# Designing a minibinder for Dictyostelium Ran guanine nucleotide release factor

Target sequence: MTSNFVKRPLYGGAIEISIPERFRDITQFRQVPDHQEVFVDEKSDQSFIVELNEKQSVVDDQAILFHYENLTEELELPKEKSVVLNQRKLTNDELPNFPNNPKYILLAQQKVAKFKESAENTVNLYMLLVRLEKQNTDILIILNDTIEISPASSSKNAQTQTNQSEVEALFLNSIKSFKINDYSLFQNN

Starting binder: MEKTRIIFEDRLVLRYFDSEEEFERYLRSRPSIKSFRREGRKVRVRTRQGLLIYPVYESEEDLR

The predicted pose of the binder on its target:
């Protein structure tokens, strides 16, 4: 599937990132938590989330796993329902607007039930972590890609046969465009 | 009371509670949450990740 990328201003334009045009801002439909920007493509059952968090007291090389494990705890996702498939440091070429920041990528696979459903979908989760030491901030960018739908799931009409290598390339292309235009975004703490 | 529904959403995951008391027990049960204050259709939460504001809905119609 060929994706047309469009630049999205986030947090009033203080942050920008290019994502496929098919992702729509969910605030057209409902509120989101104030530290998040949330985009959804219902046809593919994919979501793209940017999240601003206080920097956690964990060494850089362990930080992305820390954030992932916190995410699974908040999902109440049992350990047997989650596996980290890959994690590594990003190169400056992969995240060119952040050459002096610790930056990491993680890929995990989860078995996740949608709201009040006992049926589970298989989801690949791609996570970027960028640490902004001067701003005391850990930025997470998360793409959820549903790759297997239970016949009983409410997502059964979504098309989930997207190639994993295509989704990974999509994620890498999006984060490559990630840029902070105004660092004053982080001052009010 | 039994008609009260509280809907909490984080990262597109919805949770439903039958009463304010049940919702507060959920929030207290989360290890990452240190304190919280309900402010109408929002809840302000102090966590290890910082001070966060989450939306809270009281009906399915509010989710449209």
């Amino acid at each position: 599937m060929t994706s047309n990328f469009v630049k999205r201003p986030l947090y009033g334009g203080a942050i920008e990132i290019s994502i496929p045009e098919r992702f729509r801002d969910i605030t057209q439909f409902r509120q989101v938590p104030d530290h998040q920007e949330v985009f959804v493509d219902e046809k593919s059952d994919q979501s793209f989330i940017v999240e601003l968090n206080e920097k956690q007291s964990v060494v850089d090389d362990q930080a992305i796993l820390f954030h992932y494990e916190n995410l699974t705890e908040e999902l109440e996702l049992p350990k047997e329902k989650s596996v980290v498939l890959n994690q590594r440091k990003l190169t400056n070429d992969e995240l060119p607007n952040f050459p002096n920041n610790p930056k990491y990528i993680l890929l995990a696979q989860q078995k996740v039930a949608k709201f009040k459903e006992s049926a589970e979908n298989t989801v690949n989760l791609y996570m970027l972590l960028v640490r902004l030491e001067k701003q005391n901030t850990d930025i997470l960018i998360i793409l959820n890609d549903t790759i297997e739908i239970s016949p009983a799931s409410s997502s059964k009409n979504a098309q989930t046969q997207t190639n994993q290598s295509e989704v990974e390339a999509l994620f890498l292309n999006s984060i490559k465009s990630f840029k902070i235009n105004d660092y004053s975004l982080f001052q009010n703490n | 009371m039994e008609k009260t529904r509280i809907i909490f959403e984080d990262r597109l995951v919805l949770r439903y509670f039958d009463s304010e008391e049940e919702f507060e027990r959920y929030l207290r049960s989360r290890p990452s949450i240190k304190s919280f204050r309900r402010e109408g259709r929002k809840v302000r939460v102090r966590t290890r990740q910082g001070l966060l504001i989450y939306p809270v809905y009281e009906s399915e119609e509010d989710l449209r």

The structures and binding effects described here come from computer prediction and have not been measured.

## 1. What does E9F do?

Binder E9, on the first strand, lies against target R30 and forms a salt bridge with it. The replacement is predicted to be harmful. F9 touches target I26 and R30, and binder R11 gains a backbone hydrogen bond to target Q36, but these apparently cannot make up for the lost charge pair.

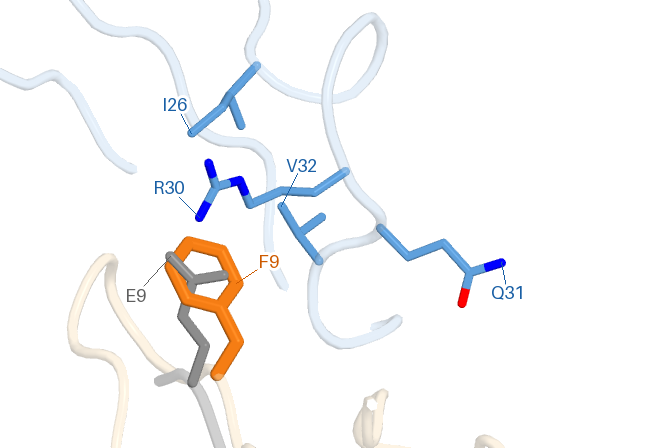
E9F beside target I26, R30, Q31 and V32, with the old side chain gray, the new one orange and target residues blue. These views use one predicted model apiece and draw its polar contacts as dashes; the text follows the consensus of the predictions, so the two can differ.

## 2. How does Y16V fare?

Binder Y16, on the second strand, rests against target F115 and K116. The prediction is that valine is harmless, leaving binding about the same. V16 makes no lasting target contact, while binder R11 gains a backbone hydrogen bond to target Q36. The ring seems dispensable, though the starting design remains the running best.

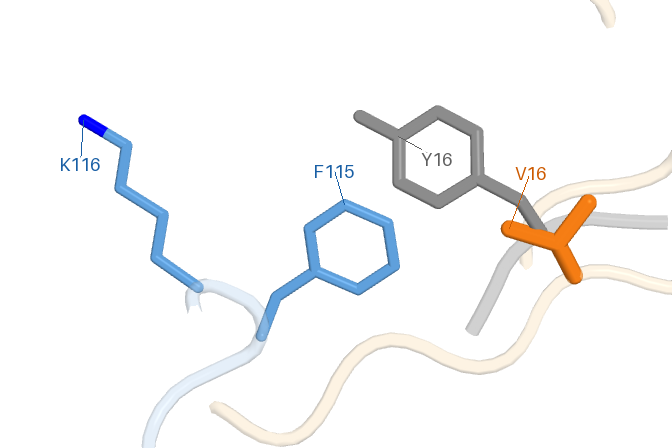
Y16V with target F115 and K116.

## 3. What follows from D10E?

Binder D10, on the first strand, hydrogen-bonds to target Q36 and sits near the acidic E51 and E74. Lengthening it is predicted to be harmful, and the variant cannot be placed reliably on the target. Since the charge is unchanged, the extra carbon may spoil the hydrogen bond or bring like charges closer.

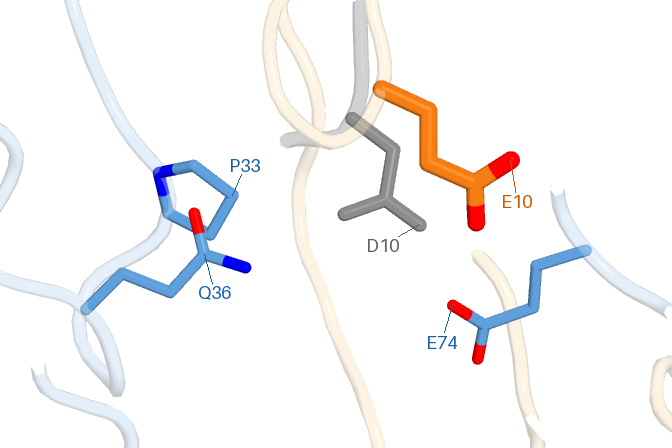
D10E with target P33, Q36 and E74.

## 4. What effect does Y26W have?

Binder Y26, in the first helix, only grazes target E74 and E76. Tryptophan is predicted to be helpful, and this variant becomes the running best. W26 hydrogen-bonds to target E76, and binder R30 gains a salt bridge to the same residue. The indole NH probably suits this acidic edge, and the larger ring may help position the arginine.

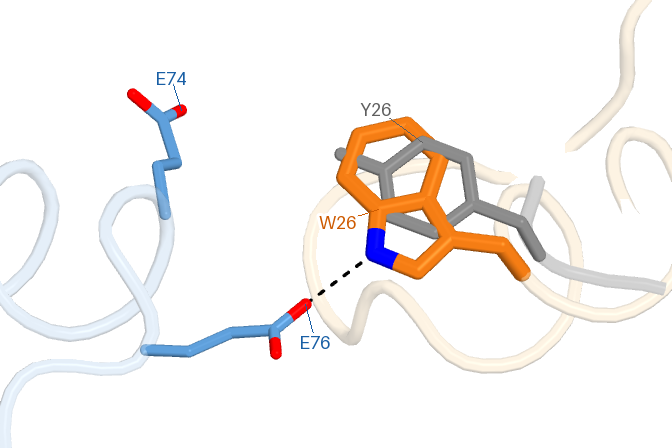
Y26W with target E74 and E76.

## 5. What happens with P31V?

Binder P31, in a loop, leans on target E73. This replacement is predicted to be harmful. V31 still touches E73, so the contacts do not explain the result; perhaps proline's rigidity helps shape the loop.

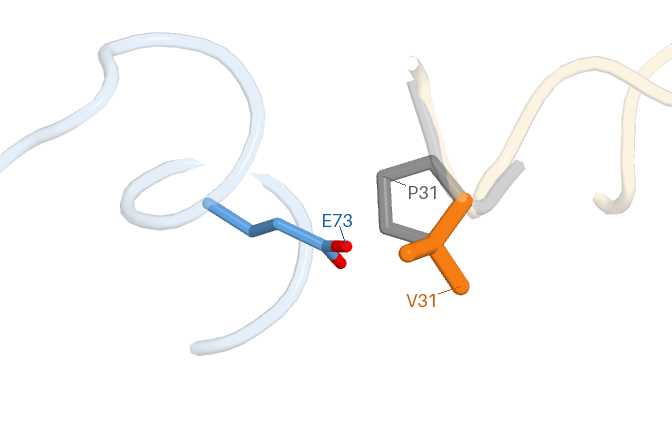
P31V with target E73.

## 6. How does V13W compare?

Binder V13, on the second strand, makes only slight contact with target L75. The much larger tryptophan is predicted to be harmless, with no clear gain, and is not kept. W13 reaches target L75, V112 and A113, while binder P31 loses contact with target E73. The new packing may be offset by that loss.

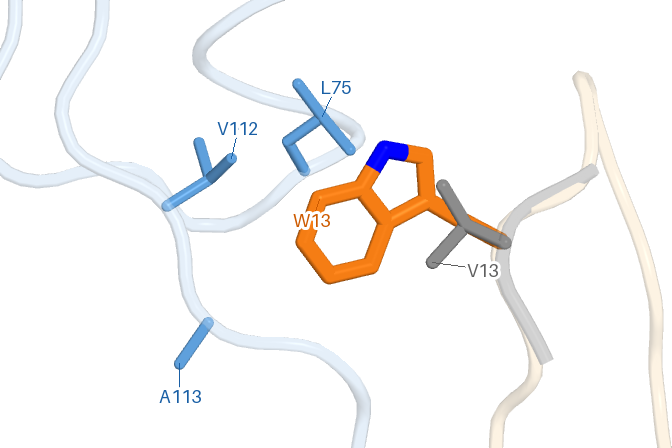
V13W with target L75, V112 and A113.

## 7. What comes of G50I?

Binder G50, in a loop, just brushes target E54. Isoleucine is predicted to be very harmful, leaving no dependable bound arrangement. Glycine takes little room and permits unusual backbone angles, so a branched side chain may crowd the target or distort the neighboring backbone hydrogen bond from binder Q49 to target E54.

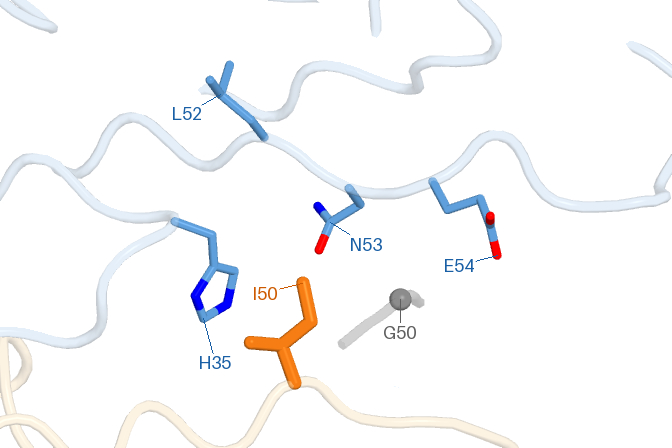
G50I laid onto the earlier design's pose, with target H35, L52, N53 and E54.

## 8. What does P55E change?

Binder P55, on the fifth strand, nestles against target Q31, V32 and P33. The variant is predicted to be very harmful, and its position on the target becomes uncertain. A flexible, charged side chain is probably a poor substitute for a compact nonpolar ring against this loop.

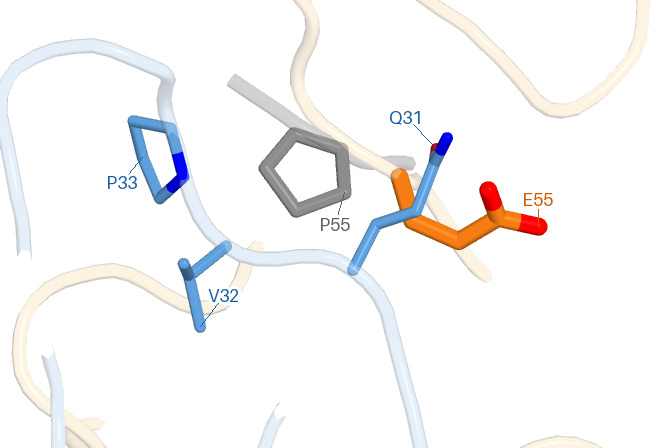
P55E with target Q31, V32 and P33.

## 9. Does K42S matter?

Binder K42, on the fourth strand, hardly reaches target Q31. Serine is predicted to be harmless, making little difference, and is not carried forward. S42 is just as marginal, although binder L63 gains a backbone hydrogen bond to target R30. Position 42 seems to contribute little with either side chain.

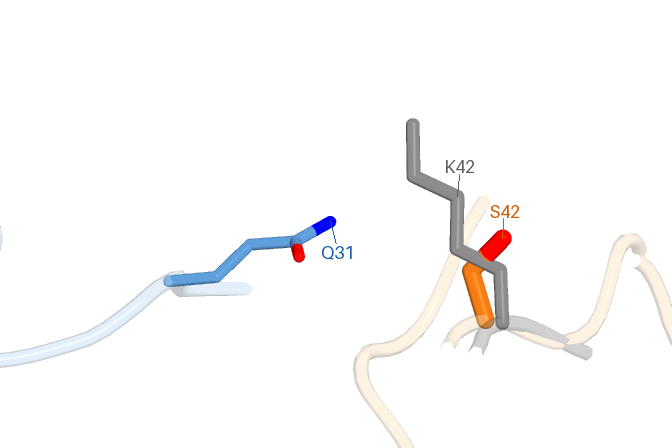
K42S with target Q31.

## 10. How does L12M turn out?

Binder L12, in the loop between the first two strands, sits against target V38 and V40. Methionine is predicted to be harmful here. M12 keeps these contacts and adds target I26, so lost contacts are not the explanation. Branched leucine may simply fit more snugly than flexible methionine.

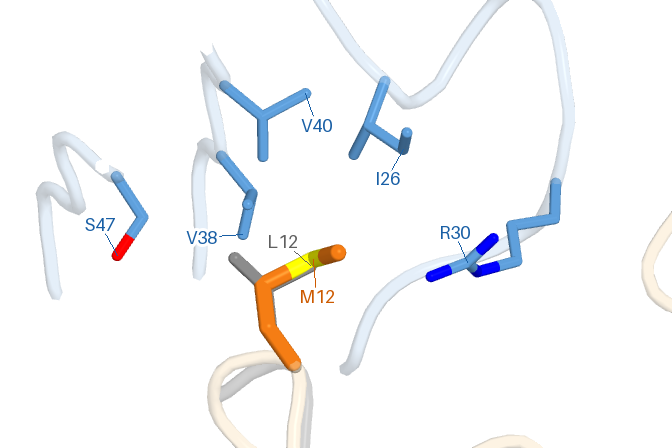
L12M with target I26, R30, V38, V40 and S47.

## 11. What does D10F do?

Binder D10 is the aspartate that hydrogen-bonds to target Q36, close to E51 and E74. Phenylalanine is predicted to be very harmful, and no convincing complex emerges. It removes the like charge but also the hydrogen bond, and adds bulk. Together with D10E, this suggests that the site needs a short polar side chain.

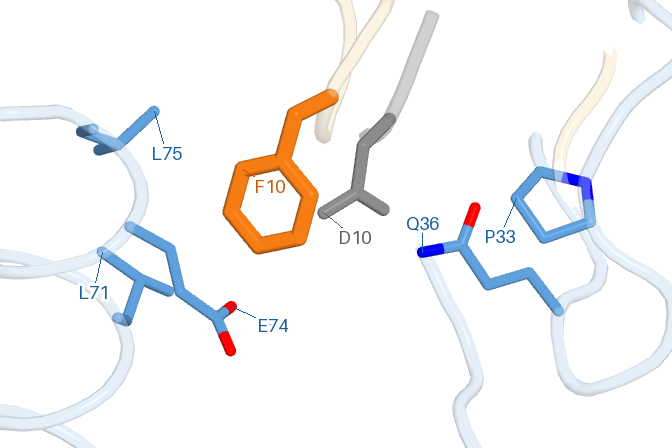
D10F with target P33, Q36, L71, E74 and L75.

## 12. Where does W26D lead?

Binder W26 donates a hydrogen bond to target E76 from the first helix. Aspartate is predicted to be very harmful, with no trustworthy placement of the binder. It gives up the aromatic bulk and hydrogen-bond donor that both tyrosine and tryptophan offer, and probably repels target E74 and E76.

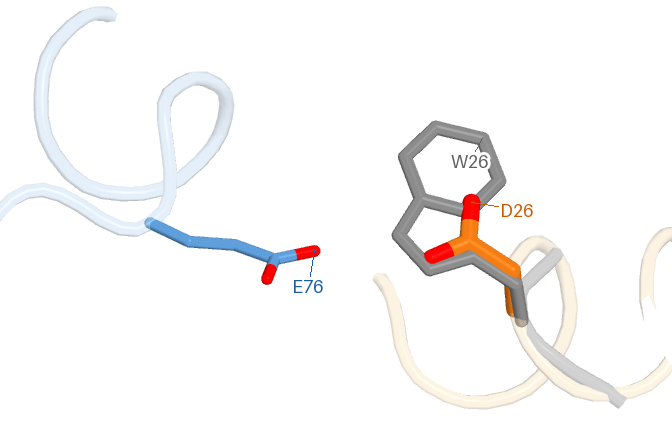
W26D laid onto the earlier design's pose, with target E76.

## 13. How does Q49L fare?

Binder Q49, in a loop, touches target N53 and forms a backbone-to-backbone hydrogen bond with target E54. Leucine is predicted to be helpful and joins W26 in the new running best. L49 preserves both interactions and also lies against target Q56. The backbone bond does not require glutamine, and leucine likely packs better along the neighboring side chains.

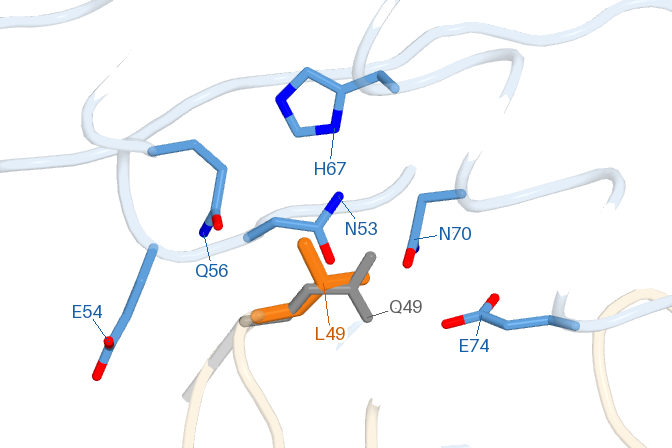
Q49L with target N53, E54, Q56, H67, N70 and E74.

## 14. What does E9F do alongside W26 and L49?

In the running best, binder E9 still touches target R30 and pairs with its charge. The replacement is again predicted to be harmful. F9 meets target I26 and R30, while binder R11, V13 and L63 lose their packing with target I49, L75 and R30, respectively. The missing salt bridge is common to both E9F variants, making it the likely cause.

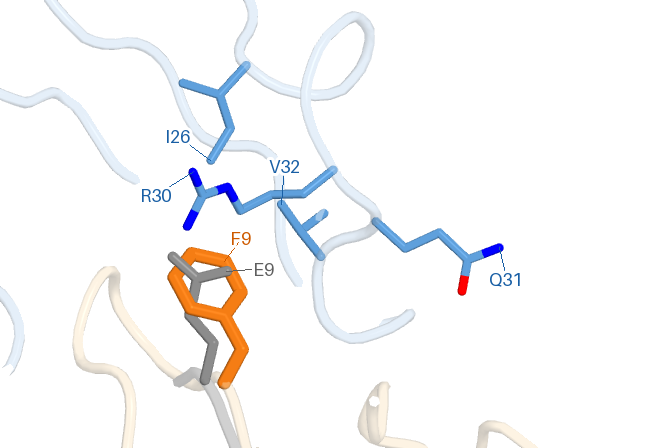
E9F with target I26, R30, Q31 and V32.

## 15. What effect does L52R have?

Binder L52, on the fifth strand, rests on target H35. Arginine is predicted to be helpful, so this variant becomes the running best. R52 keeps that packing and adds hydrogen bonds to target H35 and N53. Its long stem probably does leucine's job while its polar tip finds partners that leucine cannot use.

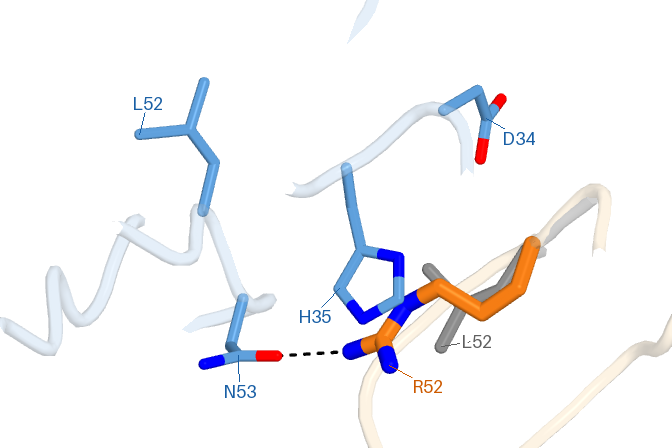
L52R with target D34, H35, L52 and N53.

## What does this target want from a binder?

The best design overall carries Y26W, Q49L and L52R. It is predicted to bind far better than the start, with a confidently modelled interface.

Final binder: MEKTRIIFEDRLVLRYFDSEEEFERWLRSRPSIKSFRREGRKVRVRTRLGLRIYPVYESEEDLR

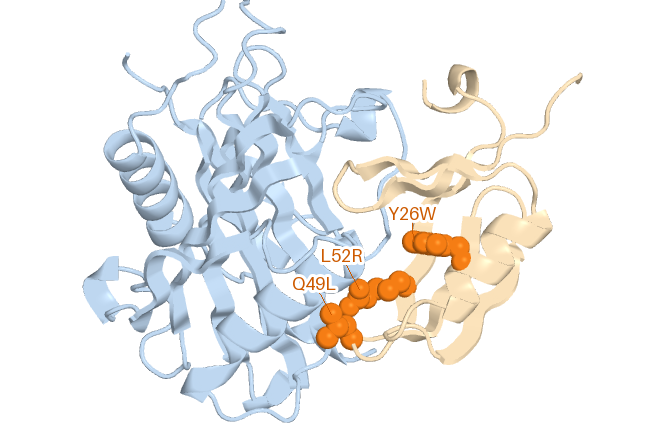
The whole final complex, with the target pale blue, the binder pale orange and side chains that differ from the start as orange spheres.

Around the binder's first turn, the predictions favor an acidic E9 against target R30, a short polar D10 at target Q36, and leucine at 12 on target V38 and V40. Binder R11, never varied, pairs with target E51 and E74.

Along the target's acidic E73, E74 and E76, they favor positive charges and hydrogen-bond donors, supplied by binder R15, R30 and R48. Tryptophan is preferred at binder position 26, although its own hydrogen bond is not evident in the final model.

Against target N53 to Q56, the preference is for leucine at binder 49, followed by glycine. Binder residues 52 to 57 follow the target loop from R30 to H35, with arginine favored at 52, backbone hydrogen bonds from I53, and proline at 55.

The predictions argue against enlarging binder D10 or G50, placing acids at 26 or 55, replacing P31 with valine, or trading the E9 salt bridge for an aromatic ring. Positions 13, 16 and 42 tolerate the replacements tried, and touching more of the target does not by itself improve predicted binding.